# Reading an antibody interface with TerC, side chain by side chain

Our target is the tellurium resistance protein TerC from Acinetobacter: MTYTELQIKLLEMGLSIKDLATLLGMNPNSITNYKSAGIIPLNLAITVTLIANLKKVDLSPEEIINEVKRRHANNLIENN

We start from this antibody Fv, with its heavy chain (HC) and light chain (LC) each numbered sequentially: VH: QITLKESGPTLVKPTQTLTLTCTFSGFSLSTLDDSDSWIRQPPGKALEWLASIYWNDFKPYNPSLKSRLTVTKDTSKNQVVLTMTNMDPVDTATYYCARLNKRLGVYWGQGTLVTVSS VL: DIQMTQSPSSLSTSVGDRVTITCRASQDILNDVAWYQQKPGKAPKLLIYDADKLESGVASRFSGSGSGTDFTFTISSLQPEDVATYFCQQDYTLLKTFGQGTKLEIK

This is the structural model for those sequences.
């Protein structure tokens, strides 16, 4: 996935780079830094592709991702 | 060296459909991020982006004009075609085509003035 | 969708002066701003991309800065050949929009 392909998928989903960064708990600059390299890391490309496909079948990627984030935060608290 | 040239009618009557062709010459680099755009500029006014076509056939349009615009690409002829329906005198402008190539930069055609009048 | 508001609309100054033009986006567009120079009867020429990066072959007196919503274009020492209209442009959403332009003249 190139950086432009990422932008195209986000436009089709009605999301900005900033919206994606917020959803994934990333700094927006970490995403825009791939603009010069032109290629998106495989894990980010997979994640964005799965988000796009979930939206196509009327599932909420936001609900799924937020539940994962919530459980992760709880795991960090329990292991302290 | 990549060059672009706009071609089509210079005078169009109101309600008619405008068809403009952008012809590319020189080396065509096969990159993942090539895009071709149509931009217009009314005399003495700001640039207005109309449409783009990407190497993967993604075709974003200016939302305010989307119902009137169609962009197509014929790679065998090195051509990108813009169609704009229901022309009006306010659409009088210089129409440019441009290619963004990530390795070679941005290339603009010389522009073609299209006048819409009775 | 994303509006680019440019200031000033026109500017008249002397050779050797520092020129500053500003552009404000209607929303956060990170650093996705380009600056163009357009001379009468000519197509625009890209000078600056990604807010602060100089296009190849462009003179070093041209520079850009800013992020988020507020962006600045600067000519460090105005030359006679810099008489032109200057535009900012965003492509943050791939739905390109342009500022209204700044006409630069020499006194």
């Amino acid at each position: 996935m190139t950086y432009t392909e990422l932008q195209i998928k986000l436009l089709e989903m009605g999301l900005s780079i900033k919206d994606l960064a917020t959803l994934l708990g990333m700094n927006p600059n970490s995403i825009t830094n791939y603009k010069s390299a032109g290629i998106i890391p495989l894990n980010l490309a997979i994640t964005v592709t799965l988000i796009a496909n979930l939206k196509k079948v009327d599932l909420s990627p936001e609900e799924i991702i937020n539940e994962v984030k919530r459980r992760h935060a709880n795991n960090l608290i329990e292991n302290n | 060296q990549i060059t672009l040239k706009e071609s089509g009618p210079t005078l169009v009557k109101p309600t008619q459909t405008l068809t403009l062709t952008c012809t590319f010459s020189g080396f065509s680099l096969s990159t993942l991020d090539d895009s071709d755009s149509w931009i217009r500029q009314p005399p003495g006014k700001a640039l207005e982006w109309l449409a783009s076509i990407y190497w993967n056939d993604f075709k974003p349009y200016n939302p305010s004009l989307k119902s009137r615009l169609t962009v197509t690409k014929d790679t065998s002829k090195n051509q990108v075609v813009l169609t704009m329906t229901n022309m009006d005198p306010v659409d009088t402008a210089t129409y440019y085509c441009a290619r963004l190539n990530k390795r070679l930069g941005v290339y603009w055609g010389q522009g073609t003035l299209v006048t819409v009048s009775s | 969708d994303i509006q680019m508001t440019q200031s000033p609309s026109s500017l008249s100054t002397s050779v050797g002066d520092r020129v500053t033009i500003t552009c404000r986006a209607s929303q956060d567009i990170l650093n996705d701003v380009a600056w163009y120079q357009q001379k009468p009867g000519k197509a625009p020429k890209l000078l600056i991309y990604d807010a602060d990066k100089l296009e190849s072959g462009v003179a070093s007196r041209f520079s850009g800065s800013g992020s988020g919503t507020d962006f600045t274009f600067t000519i460090s020492s105005l030359q006679p050949e810099d008489v032109a209209t200057y535009f900012c442009q965003q492509d943050y959403t791939l739905l390109k929009t342009f500022g209204q332009g700044t006409k630069l003249e020499i006194k």

All the structures and effects we discuss come from computation, and none has been measured in an experiment.

## HC CDR3 and the CDR1 loops

Let's begin with HC K102T. The lysine sits in CDR3, where it only grazes target K35 and G38.

This design ranks higher than the starting Fv and becomes the parent, the running best on which we build and against which we compare. The threonine holds no lasting contact with the target, so look around it. HC R103 now rests against target G38, and LC D91 forms a salt bridge with target K35. Meanwhile, packing is lost between LC L30 and target I17, and between LC D50 and target K35. Plausibly, removing a positive charge near that target lysine helps it settle among the LC aspartates.

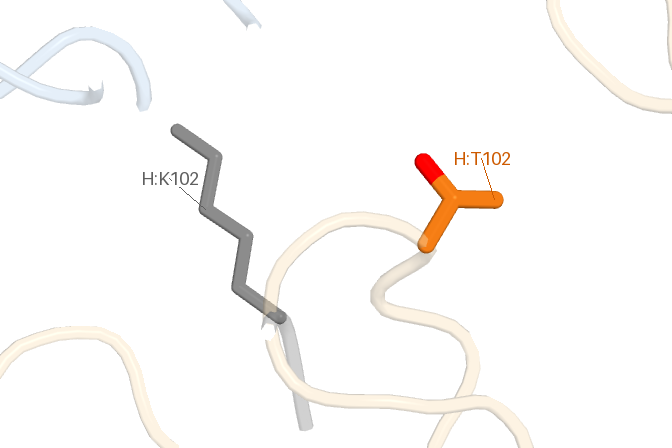
HC K102T is shown with the old binder laid onto the new pose, the old side chain gray and the new one orange; target residues, blue in these close-ups, are too distant to appear here. Throughout, dashed lines are the polar contacts of just the one model drawn; the text follows the consensus of the predictions, so the two can differ.

Next comes a pair, HC D36V + LC N31G. Each lies in the CDR1 of its chain, and neither has a stable contact with TerC.

The pair is predicted to improve binding, and we carry both replacements forward. The new residues don't engage the target either, so contacts leave the gain unexplained. Valine removes a charge and glycine frees the backbone, either of which might help a loop adopt its bound shape, but we can't separate their contributions.

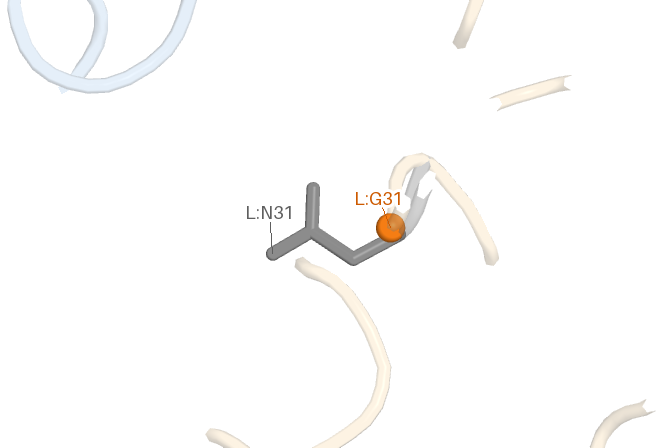
LC N31G is shown, with no target residue near enough to draw.

## The LC contact surface

Now consider HC P60S + LC Y92I. The proline, in CDR2, just brushes target L11. The tyrosine, in CDR3, lies against target S16 and I17 and hydrogen-bonds to the backbone of target K18.

The design ranks about level with the parent, which we keep. The serine makes no persistent contact. The isoleucine retains target I17 but gives up the tyrosine's other partners. In exchange, the backbones of LC I92 and D91 hydrogen-bond to target Q7, and LC L30 reaches target I17 and T32. The gains and losses may roughly cancel.

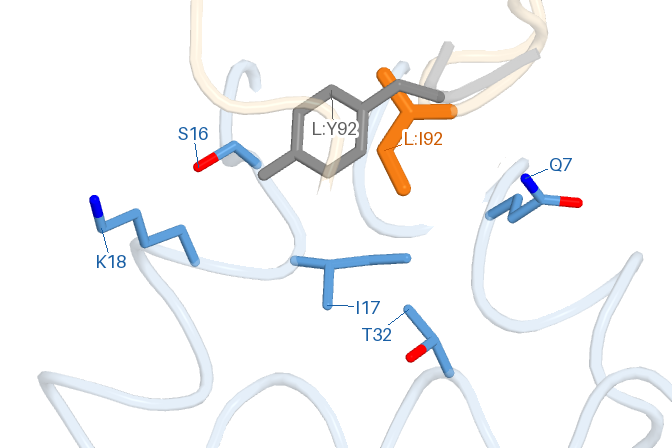
LC Y92I is shown with target Q7, S16, I17, K18 and T32.

What about LC D32H? This CDR1 aspartate forms a salt bridge with target K35.

The replacement is computed to be about neutral, so the parent stands. Histidine trades the salt bridge for packing against target T32 and K35. LC L30 also meets target T32, and the backbone of LC Y92 hydrogen-bonds to target Q7. With LC D50 and D91 still pairing with the lysine, added packing can apparently substitute for this charge.

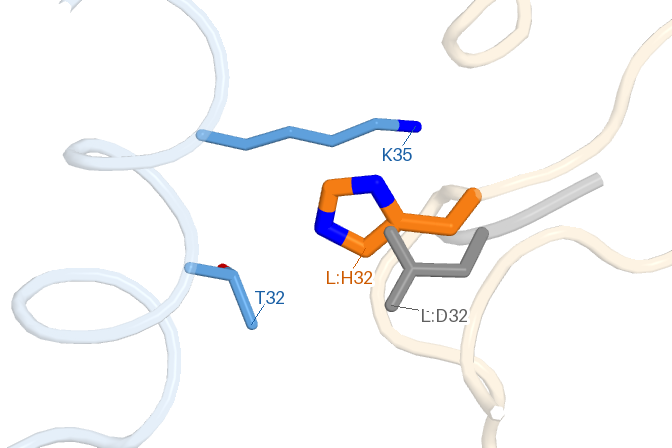
LC D32H is shown beside target T32 and K35.

## HC CDR2, HC CDR1 and the target's N-terminal end

We cross to HC CDR2 for HC Y54R + HC F58W. The tyrosine lies against target T4 and I8, and the phenylalanine covers target I8, L11 and E12, all along one helix.

This design underperforms in silico by a wide margin and is set aside. Its complex can't be modelled reliably, so we have no new contacts to read. Arginine may bring an awkward charge beside nonpolar target I8, or tryptophan may be too bulky for its place. Either replacement, or both, could be responsible.

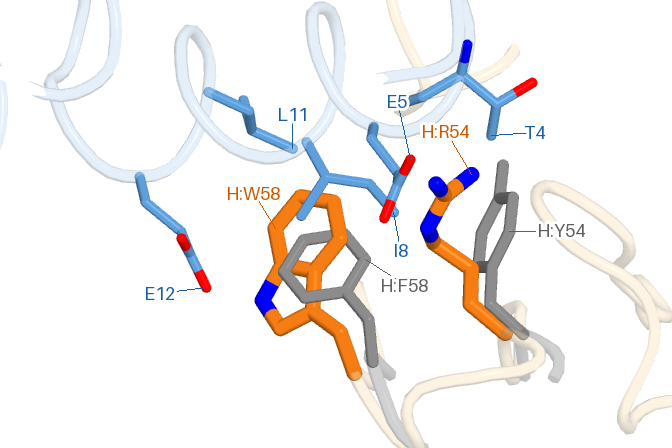
HC Y54R + HC F58W is laid onto the parent's pose, with target T4, E5, I8, L11 and E12.

HC F58I changes that same phenylalanine alone. Remember that it spans target I8, L11 and E12.

The result is inferior by the score, and phenylalanine stays. Isoleucine reaches only target I8, although HC P60 now packs against target L11. Being hydrophobic seems insufficient here: a flat ring probably covers a stretch of helix that a shorter, branched side chain cannot.

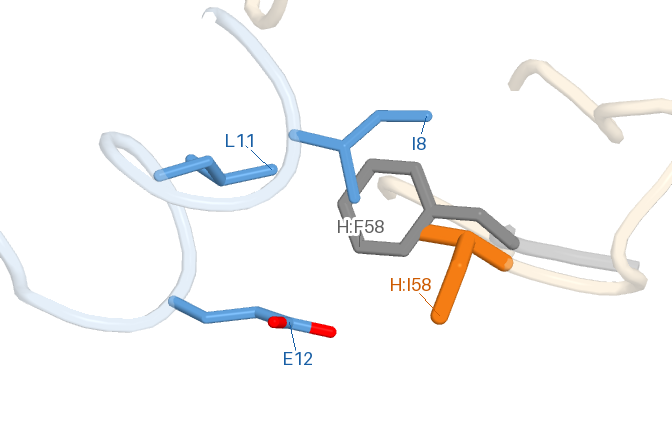
HC F58I is shown against target I8, L11 and E12.

In the neighboring CDR1, we have HC D33Q. The aspartate hydrogen-bonds to target T2 and nestles against target T2 and T4.

This replacement is predicted to impair binding severely, so we keep the parent. Glutamine still touches target T2, but it loses that hydrogen bond and the contact with target T4, bonding instead to the backbone of target G38. The likely lesson is that hydrogen bonds aren't interchangeable. A short carboxylate appears to fit beside these threonines in a way that a longer, neutral amide doesn't.

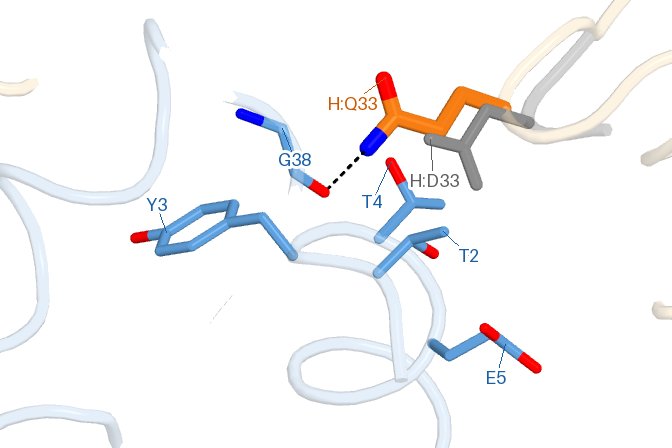
HC D33Q is shown with target T2, Y3, T4, E5 and G38.

## The CDR3 loops and LC CDR1

Turn now to LC K96Y. This CDR3 lysine has no sustained contact with the target.

The design outperforms the parent in silico and takes its place. Tyrosine makes no sustained contact either, so nothing direct accounts for the result. Perhaps an aromatic ring supports the loop better than a charged, flexible chain does, steadying LC L94 and L95 against the target helix.

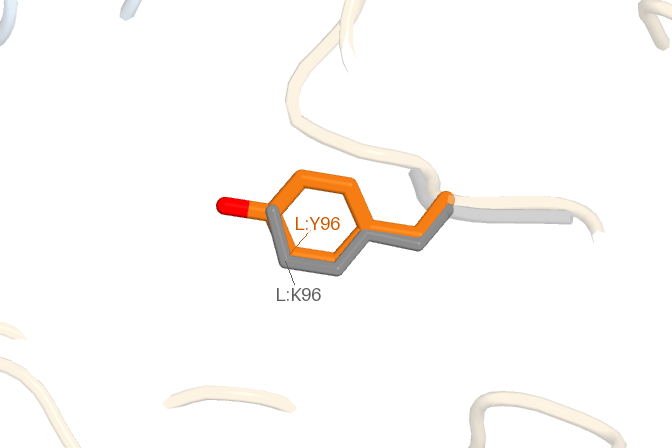
LC K96Y is shown, with no target residue within drawing distance.

Our next replacement is LC D28E, in CDR1. The aspartate leans on target K18 and forms a salt bridge with it.

By the score, the two designs are roughly equivalent, and we retain aspartate. Glutamate still lies against target K18, but the salt bridge is gone. So conserving a charge doesn't guarantee conserving its pairing. Either that bridge contributes little, or a new contact between LC L30 and target T32 makes up for it.

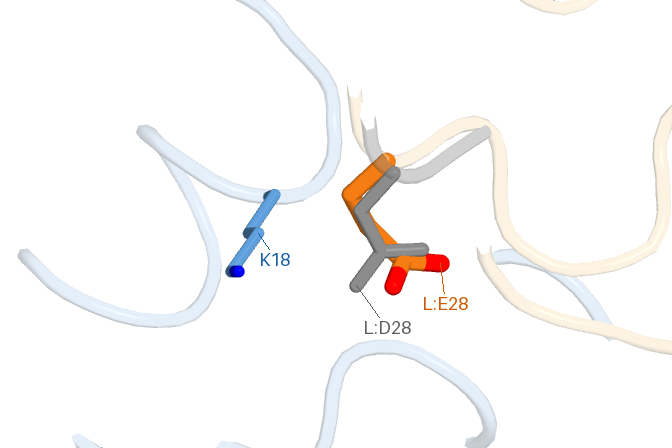
LC D28E is shown next to target K18.

Back in HC CDR3, take HC R103N. In the current parent, the arginine lies along target S36 and G38.

Predicted binding is essentially unchanged, and arginine remains. The shorter asparagine gives up that packing and hydrogen-bonds to the backbone of target K35. This suggests that the site has no strict need for a positive charge and accepts another polar arrangement.

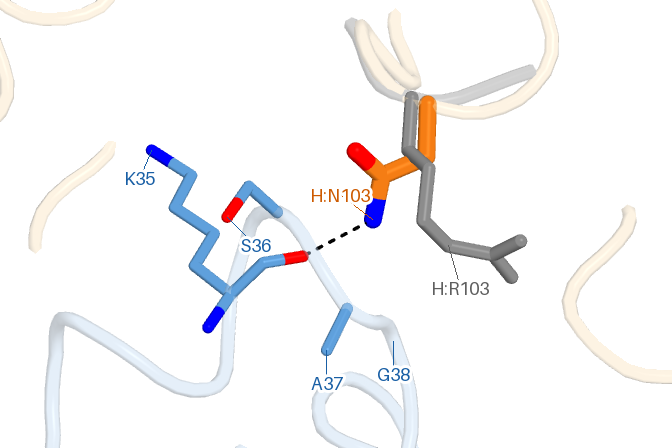
HC R103N is shown with target K35, S36, A37 and G38.

## Around target T2

Here is a design that changes both chains, HC D33T + LC L95K. The aspartate has its hydrogen bond to target T2 and its packing with target T2 and T4, but it also sits near the like charge of target E5. The leucine, in CDR3, contacts target L11.

The combination is computed to be strongly unfavorable, and neither replacement is kept. Threonine touches target T2 without the hydrogen bond and loses target T4, while HC L32 also comes away from target T2. The lysine still meets target L11, though it brings a charge to a nonpolar contact. Given HC D33Q, we can suspect the loss of aspartate, but the lysine may share the blame.

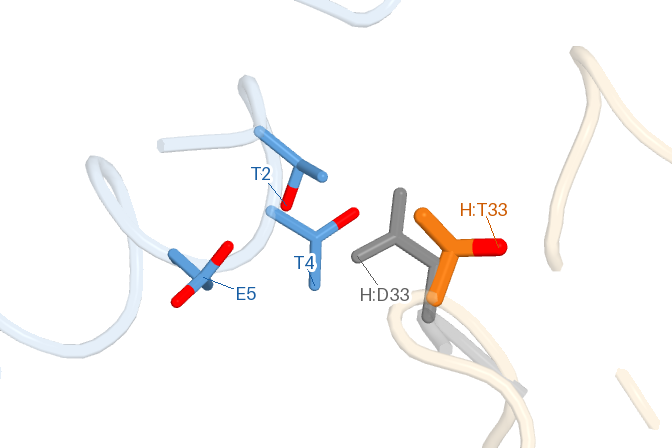
HC D33T is shown with target T2, T4 and E5.

Move one position back, to HC L32V. The parent's leucine rests on target T2.

In silico, this design performs much like the parent, which stays. The smaller valine only skims target T2, suggesting that the leucine's packing is worth fairly little.

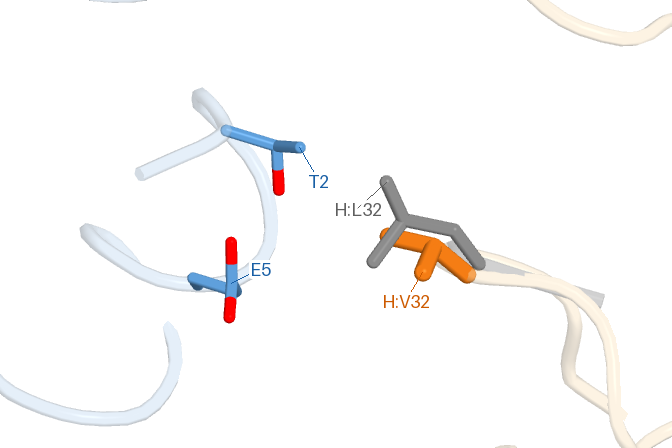
HC L32V is shown near target T2 and E5.

With HC L32K, the same leucine against target T2 gives way to a long, positively charged side chain.

The ranking hardly moves, and we keep leucine. Lysine maintains the contact with target T2 and adds both packing and a salt bridge with target E5. Why no benefit? Possibly the cost of ordering a flexible side chain and stripping water from the charges offsets the attraction.

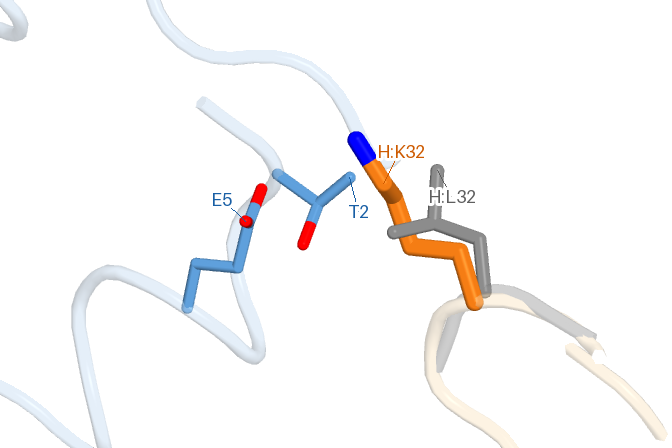
HC L32K is shown with target T2 and E5.

HC L32I replaces the leucine touching target T2 with its isomer, which branches closer to the backbone.

Again the computed effect is about neutral, leaving the parent in place. Like valine, isoleucine makes only glancing contact with target T2. Taken together, these variants suggest a tolerant position where the exact fit matters little.

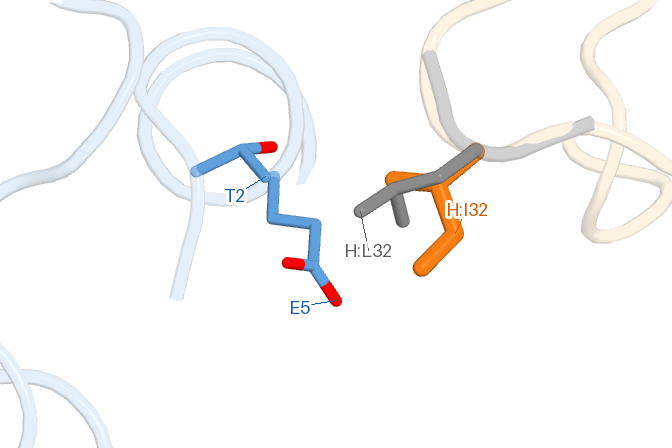
HC L32I is shown beside target T2 and E5.

Now take HC D33Y + HC R103Q. The aspartate, close to target E5, sits against target T2 and T4 and hydrogen-bonds to T2. The arginine lies on target S36 and G38.

This design ranks far lower, and the parent is retained. Tyrosine finds no stable contact with the target, while glutamine settles against target K35 and S36. Since HC position 103 tolerates asparagine, and every design lacking HC D33 falls sharply, losing the aspartate is the likelier cause, although this pair doesn't isolate it.

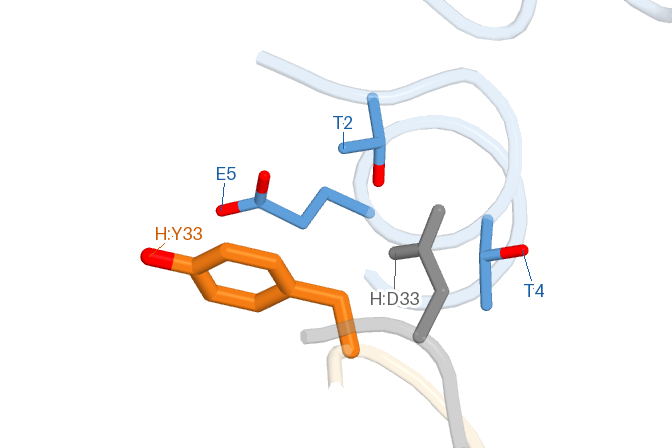
HC D33Y is shown with target T2, T4 and E5.

## The whole interface

The best design of the series carries HC D36V + HC K102T + LC N31G + LC K96Y. It ranks far higher than the starting Fv, and its interface is predicted with confidence.

Here is its sequence: VH: QITLKESGPTLVKPTQTLTLTCTFSGFSLSTLDDSVSWIRQPPGKALEWLASIYWNDFKPYNPSLKSRLTVTKDTSKNQVVLTMTNMDPVDTATYYCARLNTRLGVYWGQGTLVTVSS VL: DIQMTQSPSSLSTSVGDRVTITCRASQDILGDVAWYQQKPGKAPKLLIYDADKLESGVASRFSGSGSGTDFTFTISSLQPEDVATYFCQQDYTLLYTFGQGTKLEIK

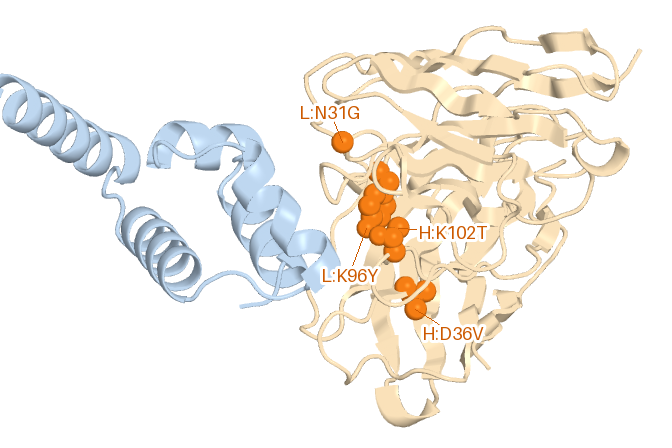
The final complex is shown with the target pale blue, the binder pale orange and the side chains that differ from the start as orange spheres.

So what does TerC want from a binder? The predictions favor a short carboxylate at HC 33, against target T2 and T4, even with target E5 nearby. Along the helix from target T4 to E12, they favor a surface of aromatic HC Y54, W55 and F58 beside nonpolar LC L94 and L95. Of those, only HC F58 is tested alone, and HC W55 and LC L94 are never varied.

Around target K35, the favored model has acidic LC D32, D50 and D91, with histidine an acceptable substitute at LC 32. HC 32, HC 103, LC 28 and, in a paired design, HC 60 and LC 92 also accept the alternatives tried, without a clear gain.

Notice that none of the retained replacements makes a steady contact with the target. Just outside the contact surface, the predictions favor threonine over lysine at HC 102, tyrosine over lysine at LC 96, and HC V36 together with LC G31. They argue against replacing HC D33, trading the ring of HC F58 for a smaller branched side chain, or bringing charge and extra bulk together into the aromatic patch of HC CDR2.